The surface covered by the binder was a patch of helix and neighbouring loops on a DUF882 domain-containing protein from Pseudomonadota. The binder was a nanobody of 116 residues, numbered here sequentially along its chain, as is the target. Nothing was measured in the laboratory: all structures were computed, and each effect was judged from the modelled interface.

Target sequence: MSPYAPPAEKLAPPPDDGSPRTLTFFNVNTQETITSTYRRGGQYVPTELQKLSTFLVDHKSGDVIAIDPELFDILYHLQRKLGASSFEVLSAYRSPQTNAVLARMSRGVARNSLHMQGQAIDIKVPGFTPFQVRQAARELQLGGVGYYPRTGFVHVDTGPVRYW

Starting nanobody: EVQLQASGGGLVQAGGSLRLSCAASRSISSFFYMGWYRQAPGKQRELVASIFGRSAKDYPDSVKGRFAISRDNAENTVYLQMNSLKPEDTAVYYCNTASLTGESFWGQGTQVTVSS

Here is the predicted structure of the unmutated complex.
């Protein structure tokens, strides 16, 4: 990114037409799969958000948090933009303790990570390269996007629009 | 177990405002869901506002732009600010919370009456 380019502004998400919003995740840490219609008729479905939040457990600590539903909306729009059918989850919620350990072991893990707030997820998308996923996610301008080509995943979050 | 106490209802003229409160018997900081519902006589209970986690909020079209839900974790209270009230908003208003384990808790209702 050129240092002289203006900062990208967060875009309004595409209008909600009331269509069901369904996501499928494979959690690489638990080896489990979930398919969830978390929004329909223009409203979130509380029992589905609960299932998704427990599915996205910090496998190291066993802790769960209520995942920010806007994270699922970003993933839904990403799925539609790519024409994808599912996500592989490498990391989502991280307890403060888990995140602190990771931050000591890696310069790529922020001590105040949005993963600790249930606002971030690290993904692969079957059938698409990490580069394709990054480009599609960046074009949404709905949050932060991190690119990790060596390990082959993309970070997506509900925070300010920023890329790395 | 969570006890919920809704309050703040009353009689108000059309175009007026009311603020409903839902006090919880213990900390609400870990609750994934808090919601406000209403029920008019002879009608089914309907959702009018919900808040998920920290700040994700949902409203039906009938109240969007007029109603606002918020939570105050220090006070263990969820609020419903109701502006530009219409006679159609007349109902008993209930608050509800749900845990990540699936348990659902309901408060006693508070009557809101909007006169024309």
């Amino acid at each position: 990114m050129s240092p002289y380019a203006p900062p990208a502004e967060k875009l309004a998400p595409p209008p909600d037409d009331g269509s069901p919003r369904t996501l499928t995740f494979f959690n690489v840490n638990t080896q489990e799969t979930i398919t969830s219609t978390y929004r329909r008729g223009g409203q979130y479905v509380p029992t589905e958000l609960q299932k998704l939040s427990t599915f996205l457990v910090d496998h190291k600590s066993g802790d769960v948090i209520a995942i920010d539903p806007e994270l699922f909306d970003i993933l839904y729009h990403l799925q539609r933009k790519l024409g994808a059918s599912s996500f592989e989850v490498l990391s989502a919620y991280r307890s403060p303790q888990t995140n602190a350990v990771l931050a000591r072991m890696s310069r790529g893990v922020a001590r105040n990570s949005l993963h600790m707030q249930g606002q971030a997820i690290d993904i692969k998308v079957p059938g698409f390269t990490p580069f394709q996923v990054r480009q599609a996610a960046r074009e949404l301008q709905l949050g932060g996007v991190g690119y990790y080509p060596r390990t082959g995943f993309v970070h997506v979050d509900t925070g300010p629009v920023r890329y790395w | 177990e969570v006890q919920l106490q809704a309050s703040g209802g009353g009689l108000v003229q059309a175009g007026g405002s009311l603020r409903l409160s839902c006090a919880a018997s213990r900390s609400i900081s870990s609750f994934f869901y808090m919601g406000w519902y209403r029920q008019a006589p002879g009608k089914q209970r309907e959702l009018v506002a919900s808040i998920f986690g920290r700040s994700a909020k949902d409203y039906p079209d009938s109240v969007k732009g007029r109603f606002a839900i918020s939570r105050d974790n220090a006070e263990n209270t969820v609020y419903l600010q109701m502006n530009s009230l219409k006679p159609e908003d007349t109902a008993v208003y209930y608050c509800n919370t749900a845990s990540l384990t699936g348990e659902s808790f309901w408060g006693q209702g508070t009557q809101v009456t909007v006169s024309s």

Each variant was built on, and compared with, the best design up to that point, called the incumbent. All changes were made in the binder.

The first variant had proline in place of Asp58 in CDR2 and arginine in place of Gly102 in CDR3. Asp58 had formed a salt bridge with target Arg39, rested against target Gln43 and Tyr44, and hydrogen-bonded to the Tyr44 backbone. Gly102 had grazed target Gln50. Computed binding went down sharply, and the binder could not be placed reliably. Proline cannot make the salt bridge, but either change could have been responsible.

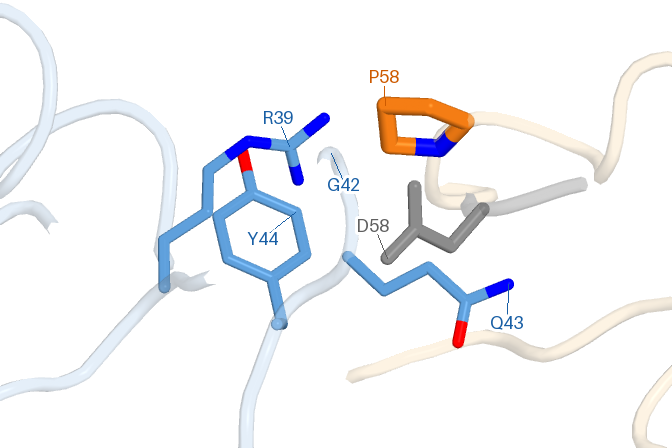
Proline (new, orange) in place of Asp58 (old, gray), laid onto the earlier pose beside target Arg39, Gln43 and Tyr44 (blue). The close-ups each come from a single predicted structure, whose polar contacts are dashed; the text follows the consensus of the predictions, so the two can differ.

Another variant combined proline in place of Arg54 in CDR2, glutamate in place of Asp58, and leucine in place of Ala98 in CDR3. Arg54 had hydrogen-bonded to target Gln117 and Gln119, Asp58 had paired with target Arg39, and Ala98 had made no persistent contact. The combination was predicted to improve binding and became the incumbent. Glu58 kept all the aspartate's contacts, Pro54 had no lasting partner, and Leu98 lay against target Pro46, Thr47 and Gln50, while binder Leu100 lost its packing with Gln50. Leucine's added nonpolar surface may have helped, although no change was tested alone.

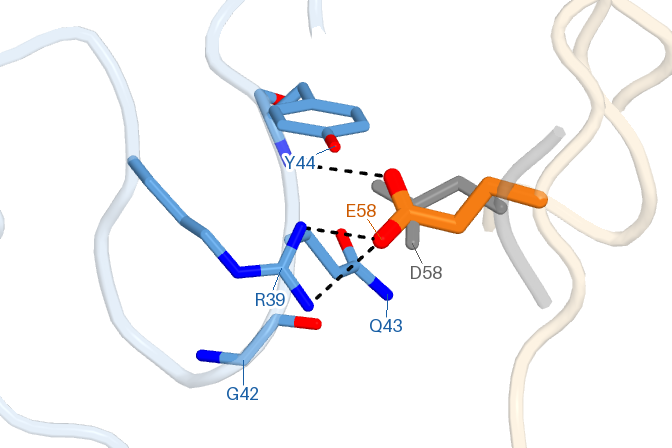
Glutamate in place of Asp58, with target Arg39, Gln43 and Tyr44.

Glutamine was then put in place of Gly102, at the fringe of target Gln50. Predicted affinity fell steeply. The new side chain did lie against Gln50, so the cost may have arisen within CDR3, where glycine permits backbone angles that other residues resist.

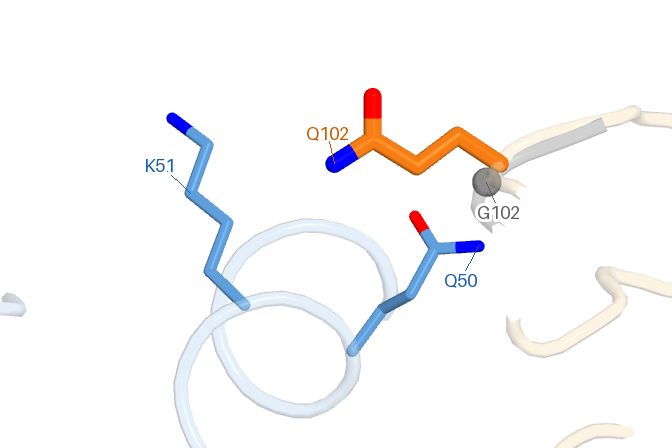
Glutamine in place of Gly102, with target Gln50 and Lys51.

Methionine in place of Tyr33 altered a CDR1 residue that leaned on target Pro46. This variant was a much poorer predicted binder. Met33 still met Pro46, and the contacts did not explain the loss.

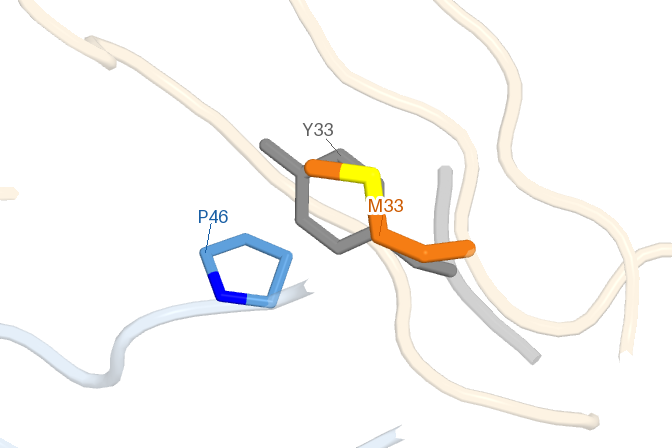
Methionine in place of Tyr33, with target Pro46.

With histidine in place of Gly102, which had only skimmed target Gln50, computed binding went far down. His102 was just as peripheral, and a new hydrogen bond from the backbone of binder Ser99 to Gln50 did not compensate. Two different side chains had now been costly here, suggesting that the loop needed glycine's flexibility or small size.

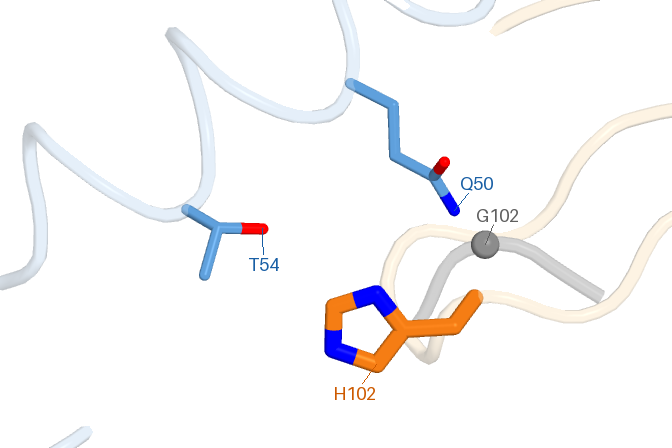
Histidine in place of Gly102, with target Gln50 and Thr54.

Valine in place of Phe32 removed a CDR1 ring that contacted target Pro46, Leu49, Gln50 and Ala66. The change was predicted to stabilize the complex and was carried forward. Val32 touched only Leu49 and Gln50, while binder Pro54 gained contact with target Asp68. A compact nonpolar side chain may have let the neighbouring loops settle more comfortably against the target.

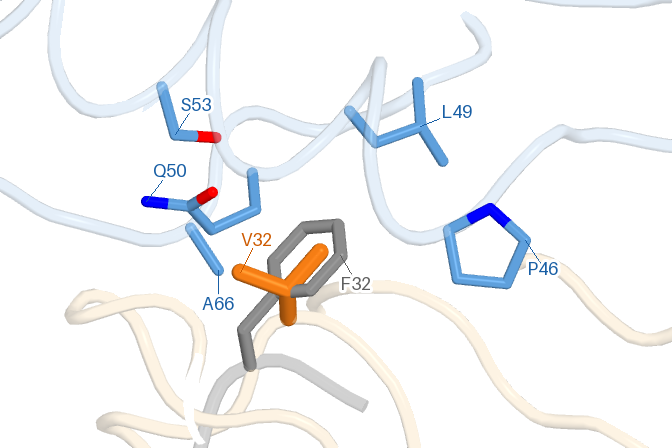
Valine in place of Phe32, with target Pro46, Leu49, Gln50 and Ala66.

The next variant carried glutamate in place of Tyr33, along with threonine in place of Ser99 and glutamate in place of Ser104, both in CDR3. Tyr33 had rested on target Pro46, Ser99 had brushed target Gln50, and Ser104 had made no stable contact. Predicted affinity fell. Glu33 scarcely reached Pro46, the other two positions gained nothing, and binder Glu58 lost its salt bridge to target Arg39. That loss may have contributed, but it could not be traced to one change.

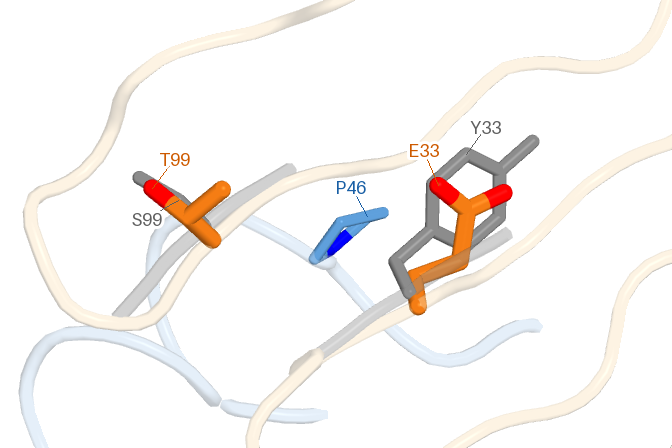
Glutamate in place of Tyr33 and threonine in place of Ser99, with target Pro46.

Arginine in place of Val32, which sat against target Leu49 and Gln50, was predicted to impair binding severely. No dependable binding arrangement emerged. A long, charged side chain was probably hard to accommodate in this partly nonpolar spot.

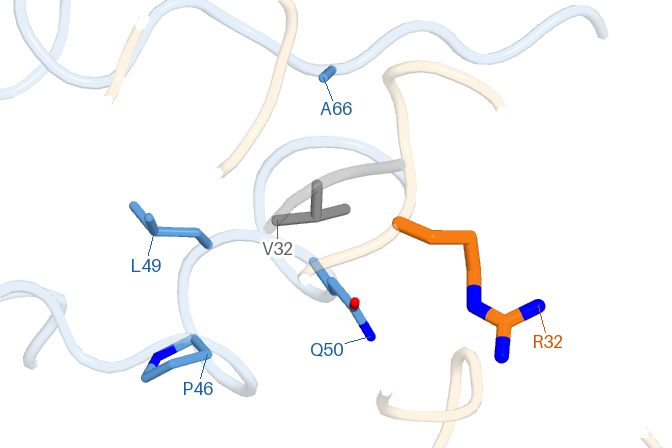
Arginine in place of Val32, with target Pro46, Leu49, Gln50 and Ala66.

In CDR2, isoleucine was tried in place of Phe52, whose ring spanned target Tyr44, Pro46, Leu49 and Pro69. The result was a poorer predicted binder. Ile52 kept the other partners but lost Pro46, suggesting that a broad ring covered this hydrophobic patch better than a branched aliphatic chain.

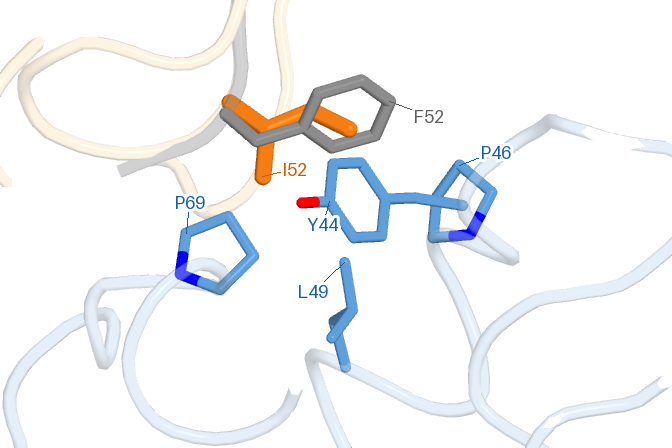
Isoleucine in place of Phe52, with target Tyr44, Pro46, Leu49 and Pro69.

Serine in place of Leu100 changed a CDR3 residue that lay along target Val64, Ile65 and Ala66 and hydrogen-bonded through its backbone to target Gln50. Computed binding went down. Ser100 retained only a glancing contact with Gln50, and the pose shifted. Binder Ser29 and Ser30 moved in on target Ala66, Val64 and Gln50, while binder Glu58 lost its salt bridge and its hydrogen bond to the target's Tyr44 backbone. The leucine had probably held the binder in register by covering the nonpolar loop.

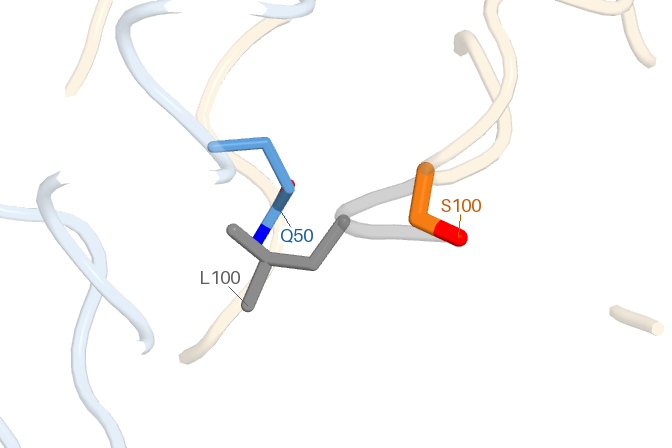
Serine in place of Leu100 beside target Gln50, with the old binder laid onto the new pose.

A further variant had phenylalanine in place of Val32, lysine in place of Pro54 and aspartate in place of Glu58. The old residues had touched, respectively, target Leu49 and Gln50, target Asp68, and target Arg39, Gln43 and Tyr44. Together the changes were predicted to destabilize the complex. Phe32 added target Ala66, Lys54 found no steady partner, and Asp58 kept the glutamate's contacts. The result agreed with the earlier preference for valine at 32, without isolating it.

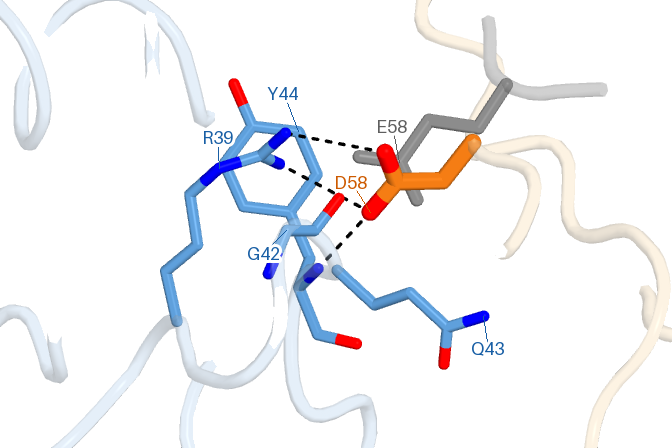
Aspartate in place of Glu58, with target Arg39, Gln43 and Tyr44.

Serine in place of Tyr33 removed the ring next to target Pro46. Predicted affinity was essentially unchanged, and the incumbent was retained. Ser33 hardly reached Pro46, so that contact appeared dispensable. Why methionine had been so costly when serine was tolerated remained unclear.

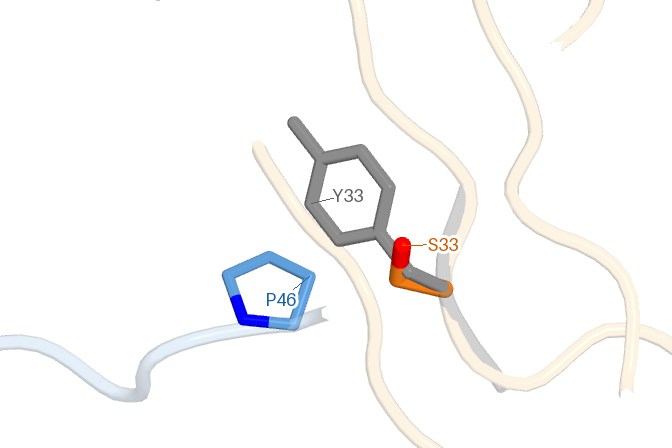
Serine in place of Tyr33, with target Pro46.

Arginine in place of Glu58 reversed the charge of the residue paired with target Arg39. The complex was predicted to be strongly destabilized. Arg58 still touched and hydrogen-bonded to target Tyr44, but it brought a positive charge close to Arg39. Trading attraction for repulsion was the likely cause.

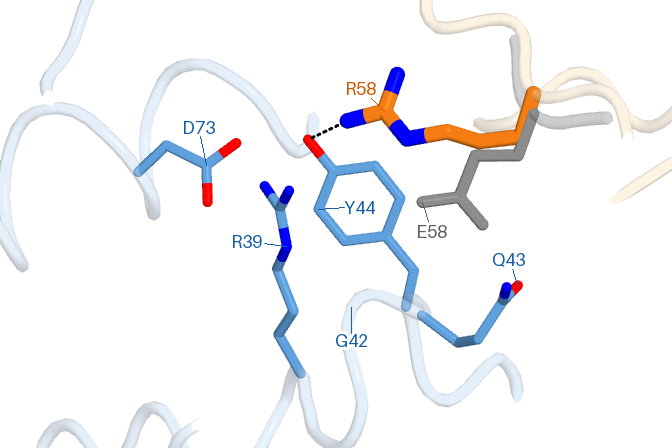
Arginine in place of Glu58, with target Arg39, Gln43, Tyr44 and Asp73.

Tryptophan in place of Glu58, the partner of target Arg39, was combined with threonine in place of Gly102, which bordered target Gln50. Predicted affinity dropped heavily, and the binder's position became uncertain. Both the acid and the glycine had proved sensitive on their own, so either loss might have sufficed.

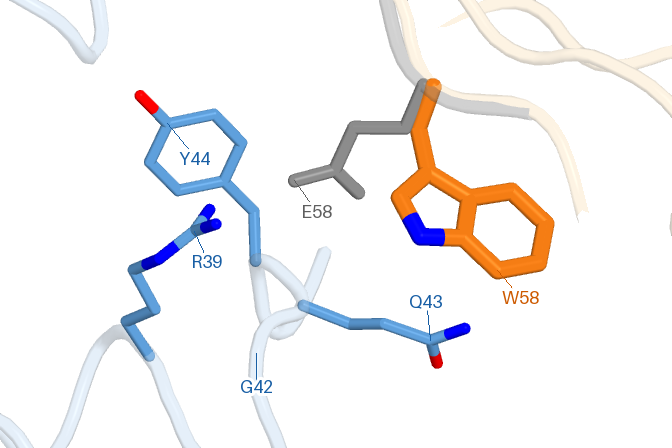
Tryptophan in place of Glu58, laid onto the earlier pose with target Arg39, Gln43 and Tyr44.

Another variant brought together serine in place of Phe31 in CDR1 and, in CDR3, isoleucine in place of Leu98 and tyrosine in place of Thr101. Phe31 and Thr101 had lightly touched target Ala66 and Gln50, respectively, and Leu98 had lain against target Pro46 and Thr47. This was a far poorer predicted binder. Ser31 hydrogen-bonded to the target's Val64 backbone and met Ile65, Ile98 added target Gln50, and Tyr101 made no lasting contact. Binder Val32 lost target Leu49, and binder Leu100 lost target Ala66. The nonpolar packing may have loosened, but this mixed picture did not account for so large a drop.

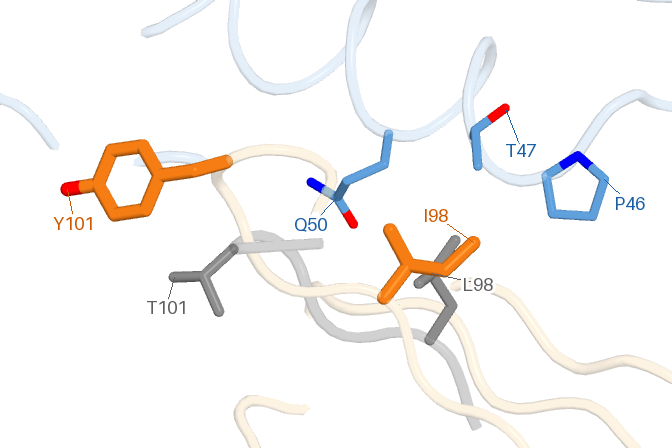
Isoleucine in place of Leu98 and tyrosine in place of Thr101, with target Pro46, Thr47 and Gln50.

Leucine in place of Ser29, a CDR1 residue with no regular partner, was paired with tryptophan in place of Leu100, which covered target Val64, Ile65 and Ala66. Computed binding went up, and this variant became the incumbent. Leu29 stayed clear of the target, while Trp100 kept the same partners and the backbone hydrogen bond to target Gln50. Binder Phe52 exchanged target Tyr44 and Pro46 for Gln50 and Ala66, binder Val32 lost target Leu49, and binder Leu47, in the framework, gained target Gln43. The large indole plausibly covered the nonpolar loop more fully, though a contribution from Leu29 could not be excluded.

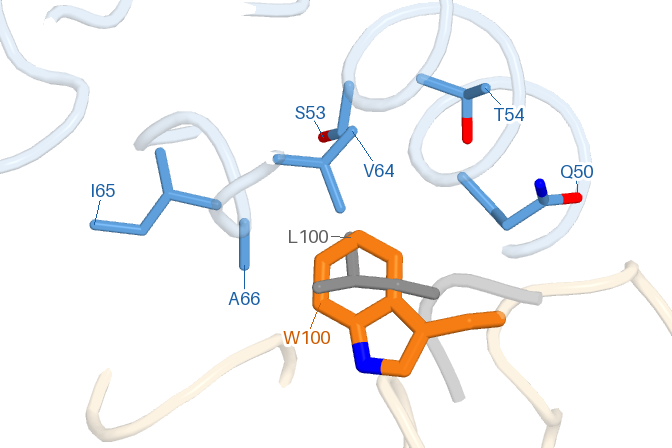
Tryptophan in place of Leu100, with target Gln50, Val64, Ile65 and Ala66.

Valine in place of Glu58 was tested with alanine in place of Gly102, at the positions facing target Arg39 and Gln50, respectively. The pair was predicted to impair binding greatly, and the modelling yielded no trustworthy pose. Valine cannot form the salt bridge and even alanine restricts a backbone, but the two effects were not separated.

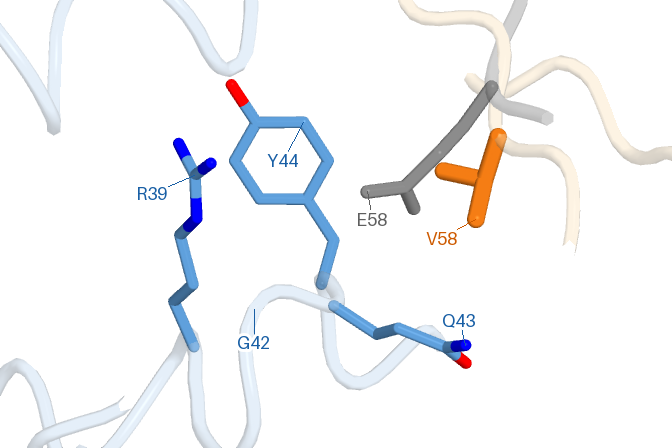
Valine in place of Glu58, with target Arg39, Gln43 and Tyr44.

The best design overall differed from the start by Leu29, Val32, Pro54, Glu58, Leu98 and Trp100. It was a far better predicted binder than the starting nanobody, and its interface was modelled with confidence.

Final nanobody: EVQLQASGGGLVQAGGSLRLSCAASRSILSFVYMGWYRQAPGKQRELVASIFGPSAKEYPDSVKGRFAISRDNAENTVYLQMNSLKPEDTAVYYCNTLSWTGESFWGQGTQVTVSS

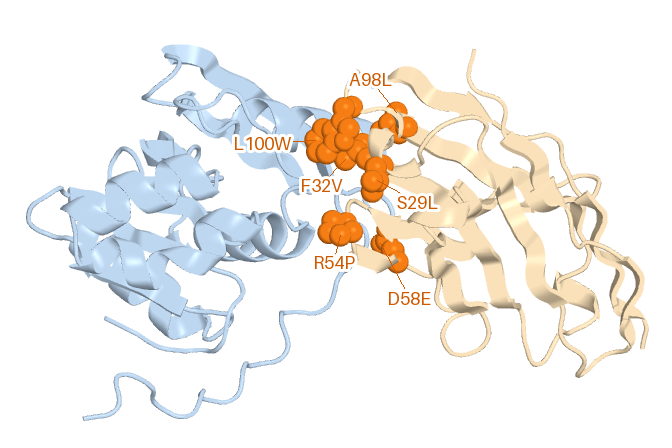
The whole final complex, with the target in pale blue, the binder in pale orange and the side chains that differ from the start as orange spheres.

The predictions favored a binder that combined a charge pair with broad nonpolar coverage. They called for an acid at binder position 58, facing target Arg39 and the Tyr44 backbone, and a large hydrophobic residue at 100, over target Val64, Ile65 and Ala66. Phenylalanine suited position 52, near target Leu49 and Pro69, and compact valine suited position 32, beside target Gln50. Leucine at 98, against target Pro46 and Thr47, belonged to a favorable combination, whereas position 33 tolerated serine as well as tyrosine. The predictions argued against arginine at 32 or 58, methionine at 33, a small polar residue at 100, and replacing Gly102, which was retained in every design that improved.